The target is a bacterial DUF1841 family protein.

Target sequence: MDQYNPERAPEPESWLELDEQERTHLIETWHRVARIKLPNVKVHAVLHAIVENQLALDLDPVVRAMDRLMKEGLTRHDAIHAIGSVVAGHLFDILQANQNDDAGASQAHYYAAVERLTAASWRSGEP

Starting nanobody, numbered sequentially along its chain: QVQLQESGGGLVQAGGSLRLSCAASAAIRGFALMGWYRQAPGKERAAAAAAISEDFTAAADSVKGRFTISRDNAKNTVYLQMNSLKPEDTAVYYCAASRTIAAFDYYWGQGTQVTVSS

Predicted complex (target, then binder):
């Protein structure tokens, strides 16, 4: 895989064969070519890659959210950003949590947040 | 099956440093999250540091500025550099990895003991 466009889902096996530096480089390159200014392009590219990884791994709640958000009028790129905002919140929650063996509850919280996403809530800035 | 093997634990005086290593049996480039968790006596296991790329890492507030996580994908290894150690850092440290950041397929090491004496 030698280029990336967020409006076209990458082929899953080709995407997952890349290392994370290659994935983030492709994403950064696309944003640079598209002339999209970002306050922190490296962090943005990492969140992009995580969402694309979850889609390529066929994680059902994430796939359903992508389909729903696009049917509700978001571009694929904007839907990636909406899901990425939930990813960012989840990373923060992991680092703040004093969890024992509650990986299932953490998963359920992430999936629930992804399933609550709507195009309306994303456009309004509401979670 | 992915297996994670921690090393580098031990006994150290307060103010000292240790470097933990975690070797993976598979290439870690397929993992979206690598992290170090710790469990102090009588406490719940908690994340100490996490890395989702060589360039995107974070540490828990309790160790921020003292602990640094790094990934070396070429060596299939993740590291935890622990500086300015305090007695409250005494814990079993576990390496963990997930193919997603959703924490749904976490692979865990067996743990390595770190003991910080006053």
């Amino acid at each position: 895989m030698d280029q990336y466009n967020p409006e076209r889902a990458p082929e899953p096996e080709s995407w997952l064969e890349l290392d994370e530096q290659e994935r983030t480089h492709l994403i950064e390159t696309w944003h640079r070519v598209a002339r999209i200014k970002l306050p922190n392009v490296k962090v943005h590219a990492v969140l992009h890659a995580i969402v694309e990884n979850q889609l390529a791994l066929d994680l059902d709640p994430v796939v359903r959210a992508m389909d729903r958000l696009m049917k509700e009028g978001l571009t694929r790129h904007d839907a990636i950003h909406a899901i990425g905002s939930v990813v960012a919140g989840h990373l923060f929650d992991i680092l703040q949590a004093n969890q024992n063996d509650d990986a299932g509850a953490s998963q359920a919280h992430y999936y629930a947040a992804v399933e609550r996403l709507t195009a309306a809530s994303w456009r309004s800035g509401e979670p | 099956q992915v297996q994670l093997q921690e090393s580098g634990g031990g006994l150290v005086q307060a103010g000292g440093s240790l470097r933990l290593s975690c070797a993976a049996s598979a290439a870690i480039r397929g993992f979206a999250l690598m992290g170090w968790y710790r469990q102090a006596p009588g406490k719940e296991r908690a994340a100490a540091a996490a890395a989702i790329s060589e360039d995107f890492t974070a540490a828990a507030d309790s160790v921020k500025g003292r602990f640094t996580i790094s990934r070396d994908n070429a060596k299939n290894t993740v590291y935890l550099q622990m500086n300015s150690l305090k007695p409250e850092d005494t814990a079993v440290y576990y390496c963990a990895a997930s193919r997603t950041i959703a924490a749904f397929d976490y692979y865990w090491g067996q743990g390595t003991q770190v003991t910080v004496s006053s």

All structures and outcomes here are computed predictions about the interface, untested by experiment.

## Round 1: F56L and F104H

What happens when two binder phenylalanines change together, with F56L in CDR2 and F104H in CDR3?

The variant scores below the starting nanobody, which remains the working design. F56 rests against target V43, V46 and L91, and F104 against target L59, Q107 and Y111. With both replaced, no reliable pose emerges. Lost hydrophobic packing is a plausible cause, but neither mutation can be singled out.

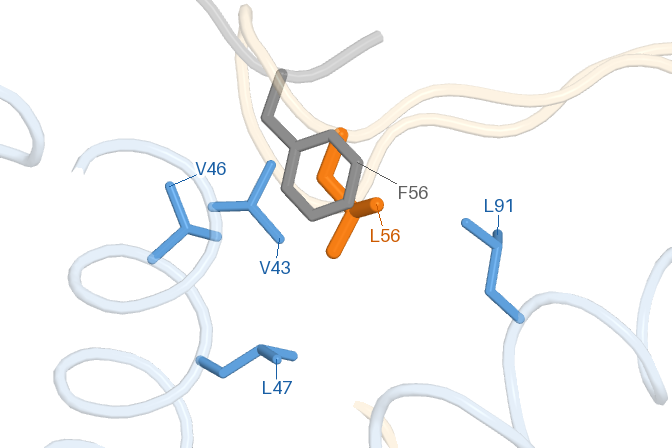
F56L beside target V43, V46, L47 and L91, with the old side chain in gray, the new one in orange and target residues in blue. Throughout, dashed lines are the polar contacts of just the one model drawn; some don't hold up in repeat predictions, and the text doesn't count them.

## Round 2: F104Y

How does F104Y, which adds a hydroxyl to that CDR3 ring, compare?

It scores below the working design and is dropped. The binder can no longer be placed with confidence, which suggests that a polar group is awkward where phenylalanine meets target L59, Q107 and Y111.

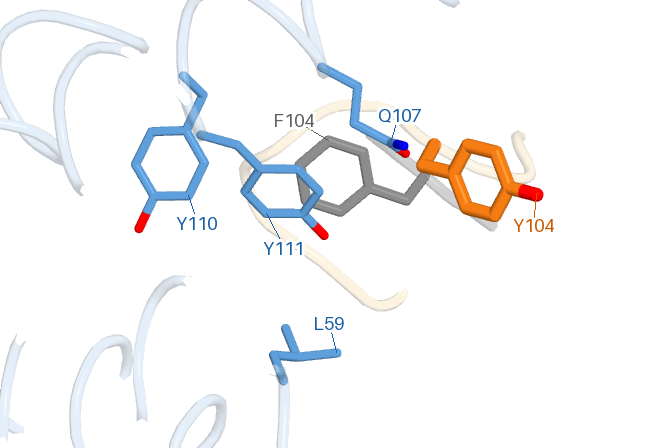
F104Y among target L59, Q107, Y110 and Y111.

## Round 3: I52V and T100Q

What comes of pairing I52V in CDR2 with T100Q in CDR3?

The pair scores below the working design and is set aside. Binder I52 lies against target V46, I50 and L91, while T100 meets target Q54. One side chain shrinks and the other lengthens, and the resulting pose is too uncertain to show which matters.

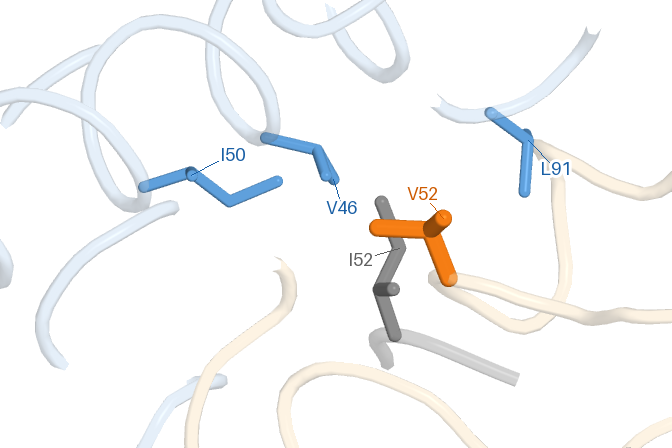
I52V near target V46, I50 and L91.

## Round 4: F31D and R99F

How does the binder respond to F31D in CDR1 together with R99F in CDR3?

It scores below the working design, so neither mutation stays. F31 only grazes target E20, and R99 only grazes target L57, yet the variant has no dependable pose. Such light contacts explain little, though an aspartate near the acidic E20 might be repelled.

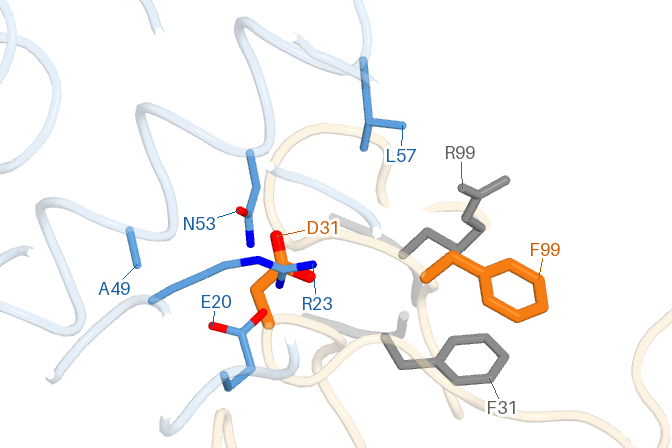
F31D and R99F, laid onto the earlier design's pose, with target E20, R23, N53 and L57.

## Round 5: R99G

What if R99G removes that CDR3 side chain altogether?

The result is about level with the working design, which keeps R99. Glycine gives up the faint touch on target L57 and makes no lasting contact of its own. At this stage, the arginine appears to contribute little.

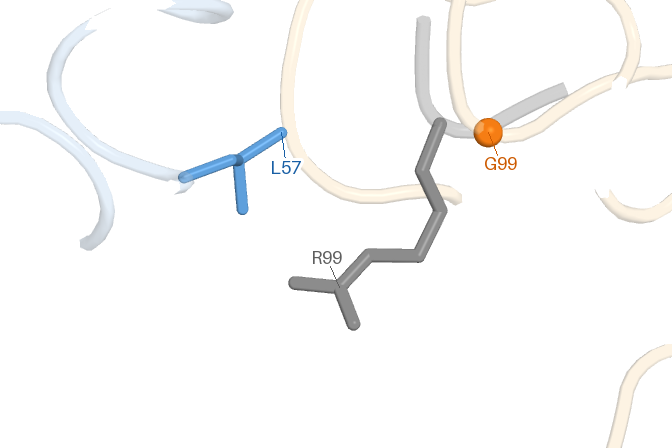
R99G beside target L57.

## Round 6: F104A

Where does the design land when F104A cuts the CDR3 ring back to a methyl group?

It scores about the same, and F104 stays. In place of the ring's packing on target L59, Q107 and Y111, alanine just brushes target A103 and Q107. The pose shifts: binder F56 gains target L47 and A88, and binder A58 reaches target L91, while binder A47 and I52 lose target I94 and L91, respectively. The new packing may offset the missing ring.

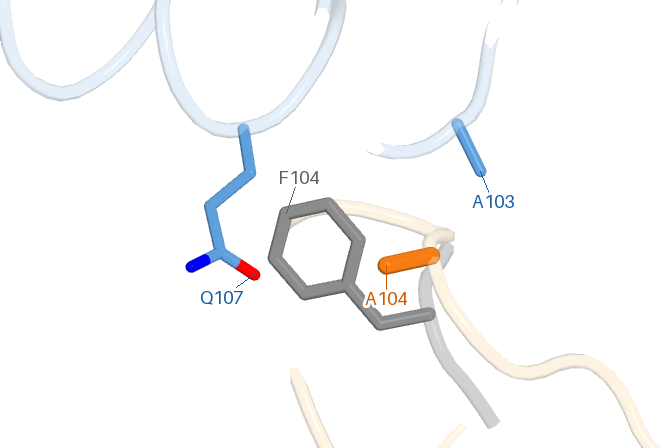
F104A near target A103 and Q107, with the old binder laid onto the new pose.

## Round 7: I101N

What does I101N, which puts a polar amide in CDR3, do?

This mutation scores below the working design and is discarded. Binder I101 nestles among target I50, V87, H90 and L91, whereas the asparagine variant finds no convincing placement. Burying an amide in that mostly hydrophobic patch probably strips it of water without supplying suitable hydrogen bond partners.

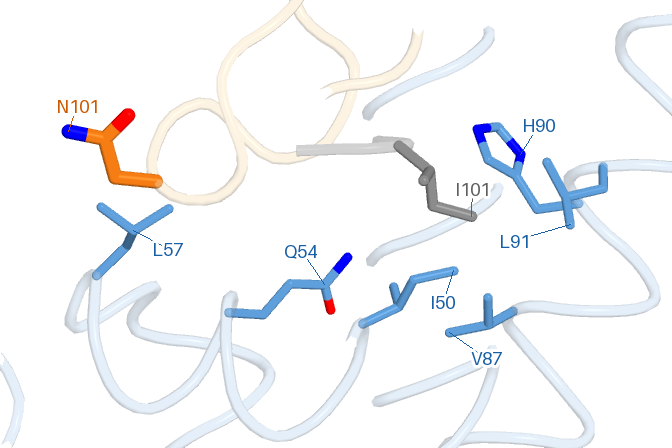
I101N, laid onto the earlier design's pose, among target I50, V87, H90 and L91.

## Round 8: L33R

How does L33R, a new positive charge in CDR1, fare?

Arginine scores below leucine, which is retained. Binder L33 has no consistent contact with the target, so a lost interaction does not explain why the pose becomes uncertain. The charge may be a poor match for the nearby hydrophobic target residues L91 and I94.

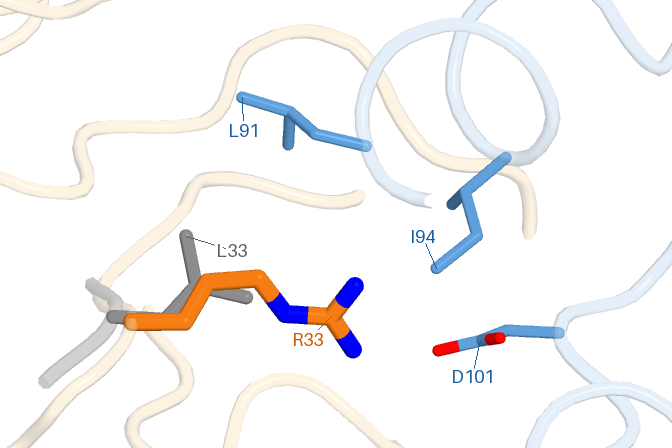
L33R near target L91, I94 and D101.

## Round 9: A102W

What follows when A102W puts a bulky ring in CDR3?

The outcome is essentially unchanged, and the working design keeps A102. Alanine contacts target Y110, while tryptophan spreads across Q107, Y110 and Y111. The binder also moves, bringing its L33 onto target I94 and its F56 onto target L47 and A88, as its A47 leaves I94. Broader contact does not necessarily make a better predicted interface.

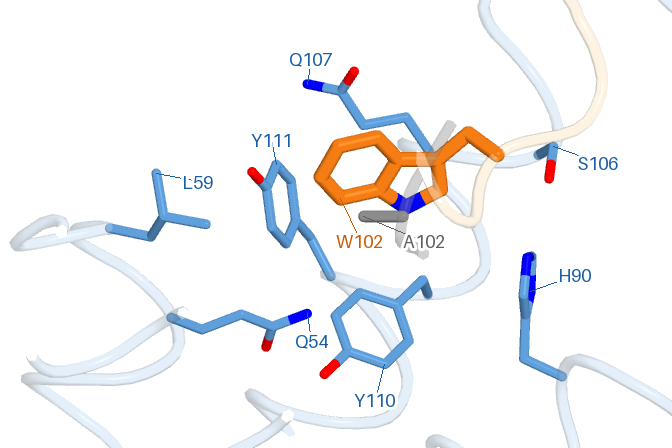
A102W with target Q107, Y110, Y111 and their neighbors.

## Round 10: G30R

What is the effect of G30R, which gives a CDR1 glycine a long, charged side chain?

It scores above the working design and is carried forward. Where glycine has no stable contact, R30 forms a salt bridge with target E17 and a backbone hydrogen bond to target R23. Binder F104 and D105 also gain packing on target L57, although binder I52 loses target L91. A positive charge likely suits this acidic stretch of the target.

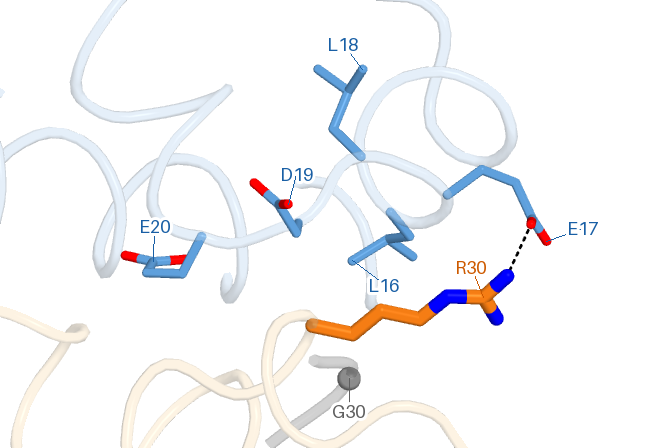
G30R beside the target stretch from L16 to E20.

## Round 11: R99W and D105V

What happens when R99W and D105V make two charged CDR3 positions hydrophobic?

The variant scores far below the working design and is rejected. In the design carrying R30, binder R99 makes a backbone hydrogen bond to target N53, and both R99 and D105 lean on target L57. No trustworthy pose survives the double mutation. The new side chains may distort the loop, but their separate effects are unknown.

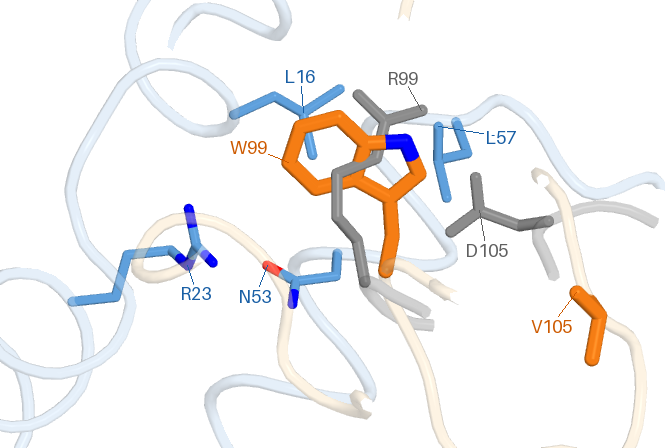
R99W and D105V with target L16, R23, N53 and L57.

## Round 12: R29S and A32M

How do R29S and A32M, both in CDR1, perform together?

They score above the working design, and both become part of it. S29 trades arginine's salt bridge with target D19 for a hydrogen bond, while preserving the packing on D19 and the backbone-to-backbone bond with target E20. Binder A32 meets only E20, but methionine extends to target V46 and I50 as well.

Elsewhere, binder A46 picks up target Q99, binder I52 regains target L91, and binder E54 adds a backbone hydrogen bond to E20. Methionine's reach into a hydrophobic patch is a plausible contributor, though neither mutation is tested alone.

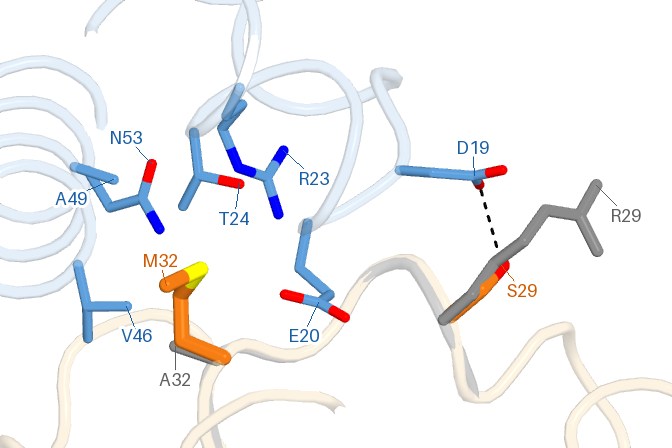
R29S and A32M with target D19, E20, R23 and V46.

## Round 13: F31M and R99D

What results from F31M in CDR1 combined with the charge reversal R99D in CDR3?

This combination scores far below the working design and goes no further. Binder F31 only skims target E20 and R23, while R99 holds target N53 through its backbone and lies against L57. The variant cannot be positioned reliably. Disturbing the R99 contacts could be responsible, but F31M may share the blame.

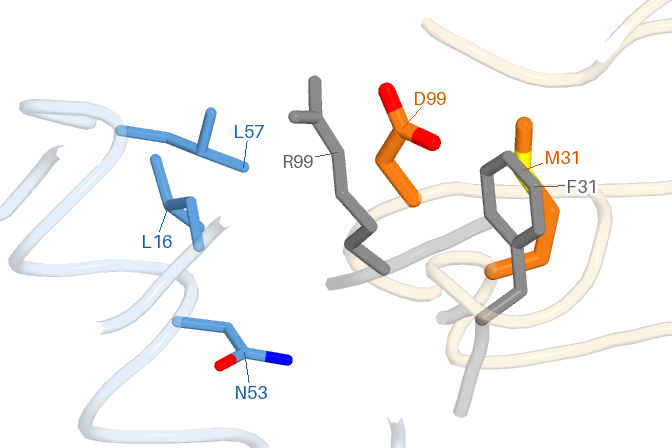
F31M and R99D near target L16, N53 and L57.

## Round 14: T100Q

How does T100Q in CDR3 behave on its own?

Glutamine scores far below threonine, so T100 remains. By now this binder residue fits against target N53, Q54 and L57, with a backbone hydrogen bond to Q54. The mutation leaves no credible pose, suggesting that the site is too snug for the longer side chain.

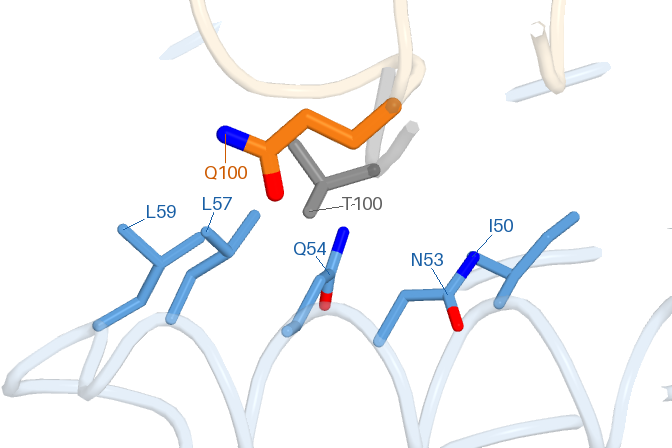
T100Q among target N53, Q54, L57 and L59.

## Round 15: I52V

And what about I52V in CDR2 by itself?

It roughly ties with the working design, which retains I52. Isoleucine's packing on target L91 gives way to glancing contact with V46 and L91, at little apparent cost. This points to T100Q as the likelier problem in round 3, although the binder has changed since then.

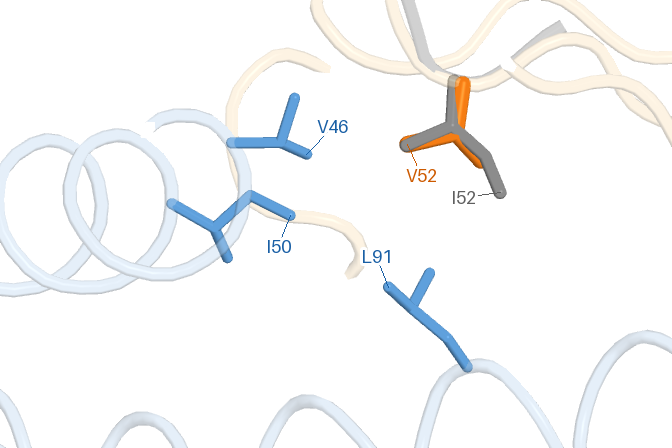
I52V beside target V46, I50 and L91.

## Round 16: R99G and A102G

What if R99G and A102G place two glycines in CDR3?

The design scores far below the working one, and both are left out. Binder R99 engages target N53 and L57, and A102 lightly touches target L59, Q107 and Y111; with the glycines, the pose is unresolved. The loop may become too flexible. R99G alone makes little difference in round 5, but R99 is less engaged there, so the drop cannot be pinned on A102G.

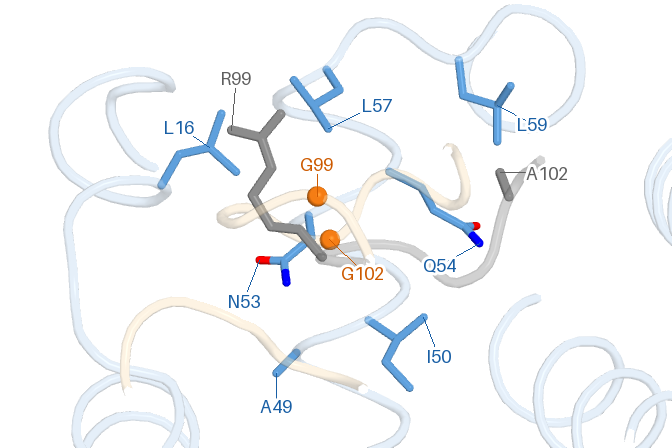
R99G and A102G, laid onto the earlier design's pose, with target N53, Q54, L57 and L59.

## Round 17: S53G and I101V

How do two trims, S53G in CDR2 and I101V in CDR3, affect the design?

Together they score above the working design and are adopted. G53 loses serine's slight contact with target E20 and V46. V101 keeps the backbone hydrogen bond to target H90 and the packing on L91, but gives up other contacts, including those with target I50 and Q107. Binder E54 also loses its hydrogen bond to target Q21. The contacts do not explain the improvement, and neither mutation can take sole credit.

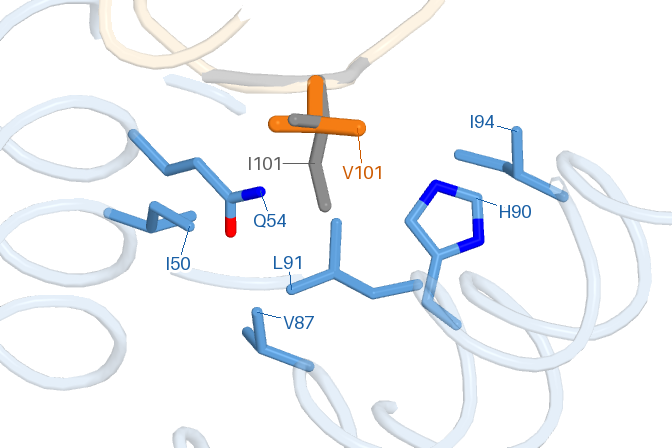
I101V among target I50, V87, H90 and L91.

## Round 18: L33W

What does L33W, a large aromatic side chain in CDR1, do?

Tryptophan scores above the working design and is kept. Leucine makes no persistent contact, whereas W33 settles against target L91 and I94. The ring probably spans a gap to this hydrophobic surface. Arginine's result in round 8 suggests that the position needs nonpolar character as well as reach.

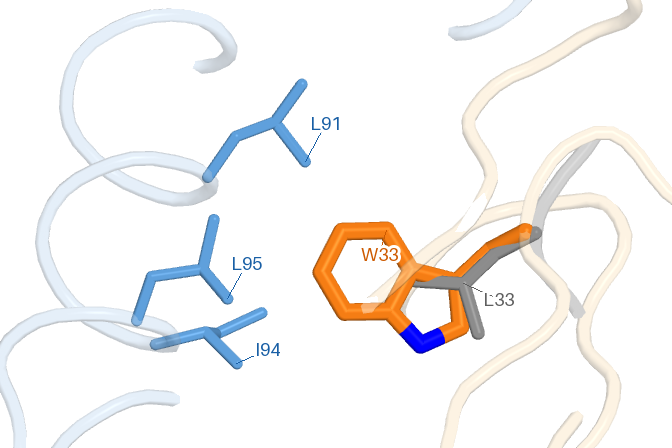
L33W beside target L91, I94 and L95.

## The resulting design

The best design overall carries R29S, G30R, A32M, L33W, S53G and I101V. It scores far above the starting nanobody, and its interface is predicted with confidence.

Final sequence: QVQLQESGGGLVQAGGSLRLSCAASAAISRFMWMGWYRQAPGKERAAAAAAIGEDFTAAADSVKGRFTISRDNAKNTVYLQMNSLKPEDTAVYYCAASRTVAAFDYYWGQGTQVTVSS

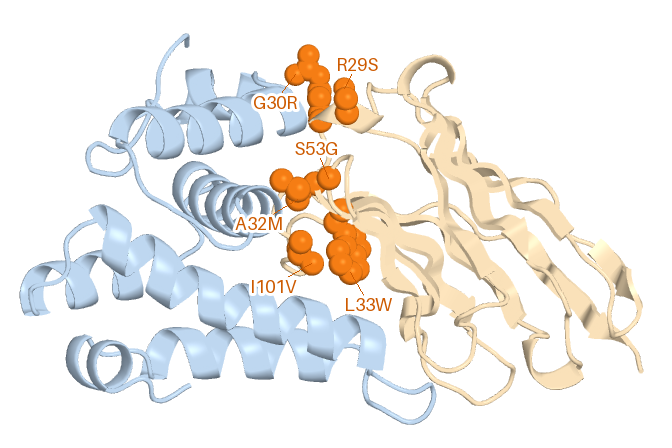
The whole final complex, with the target in pale blue, the binder in pale orange and side chains that differ from the start as orange spheres.

## What does this target want from a binder?

In CDR1, the predictions favor polar partners for the target's acidic stretch: S29 bonds to target D19 and E20, and R30 ends up hydrogen bonded to the backbone of target E17. Beside them, they favor nonpolar side chains with reach, M32 for target V46 and I50, and W33 for target L91 and I94.

In CDR3, they favor compact, branched residues, with T100 against target N53, Q54 and L57, and a hydrophobic V101 against target H90 and L91. The backbone at binder positions 99, 100, 101 and 103 hydrogen bonds to the target, so loop shape probably matters, while F104 covers target L57 and L59. In CDR2, F56 rests on target K42, V43 and V46, and D55 forms a salt bridge with K42. Framework residues add contacts around target I94 and Q99 to D101.

The predictions argue against arginine at binder position 33, glutamine at 100, asparagine at 101 and tyrosine at 104. They also disfavor every tested pair that replaces R99, including the one that puts two glycines in CDR3.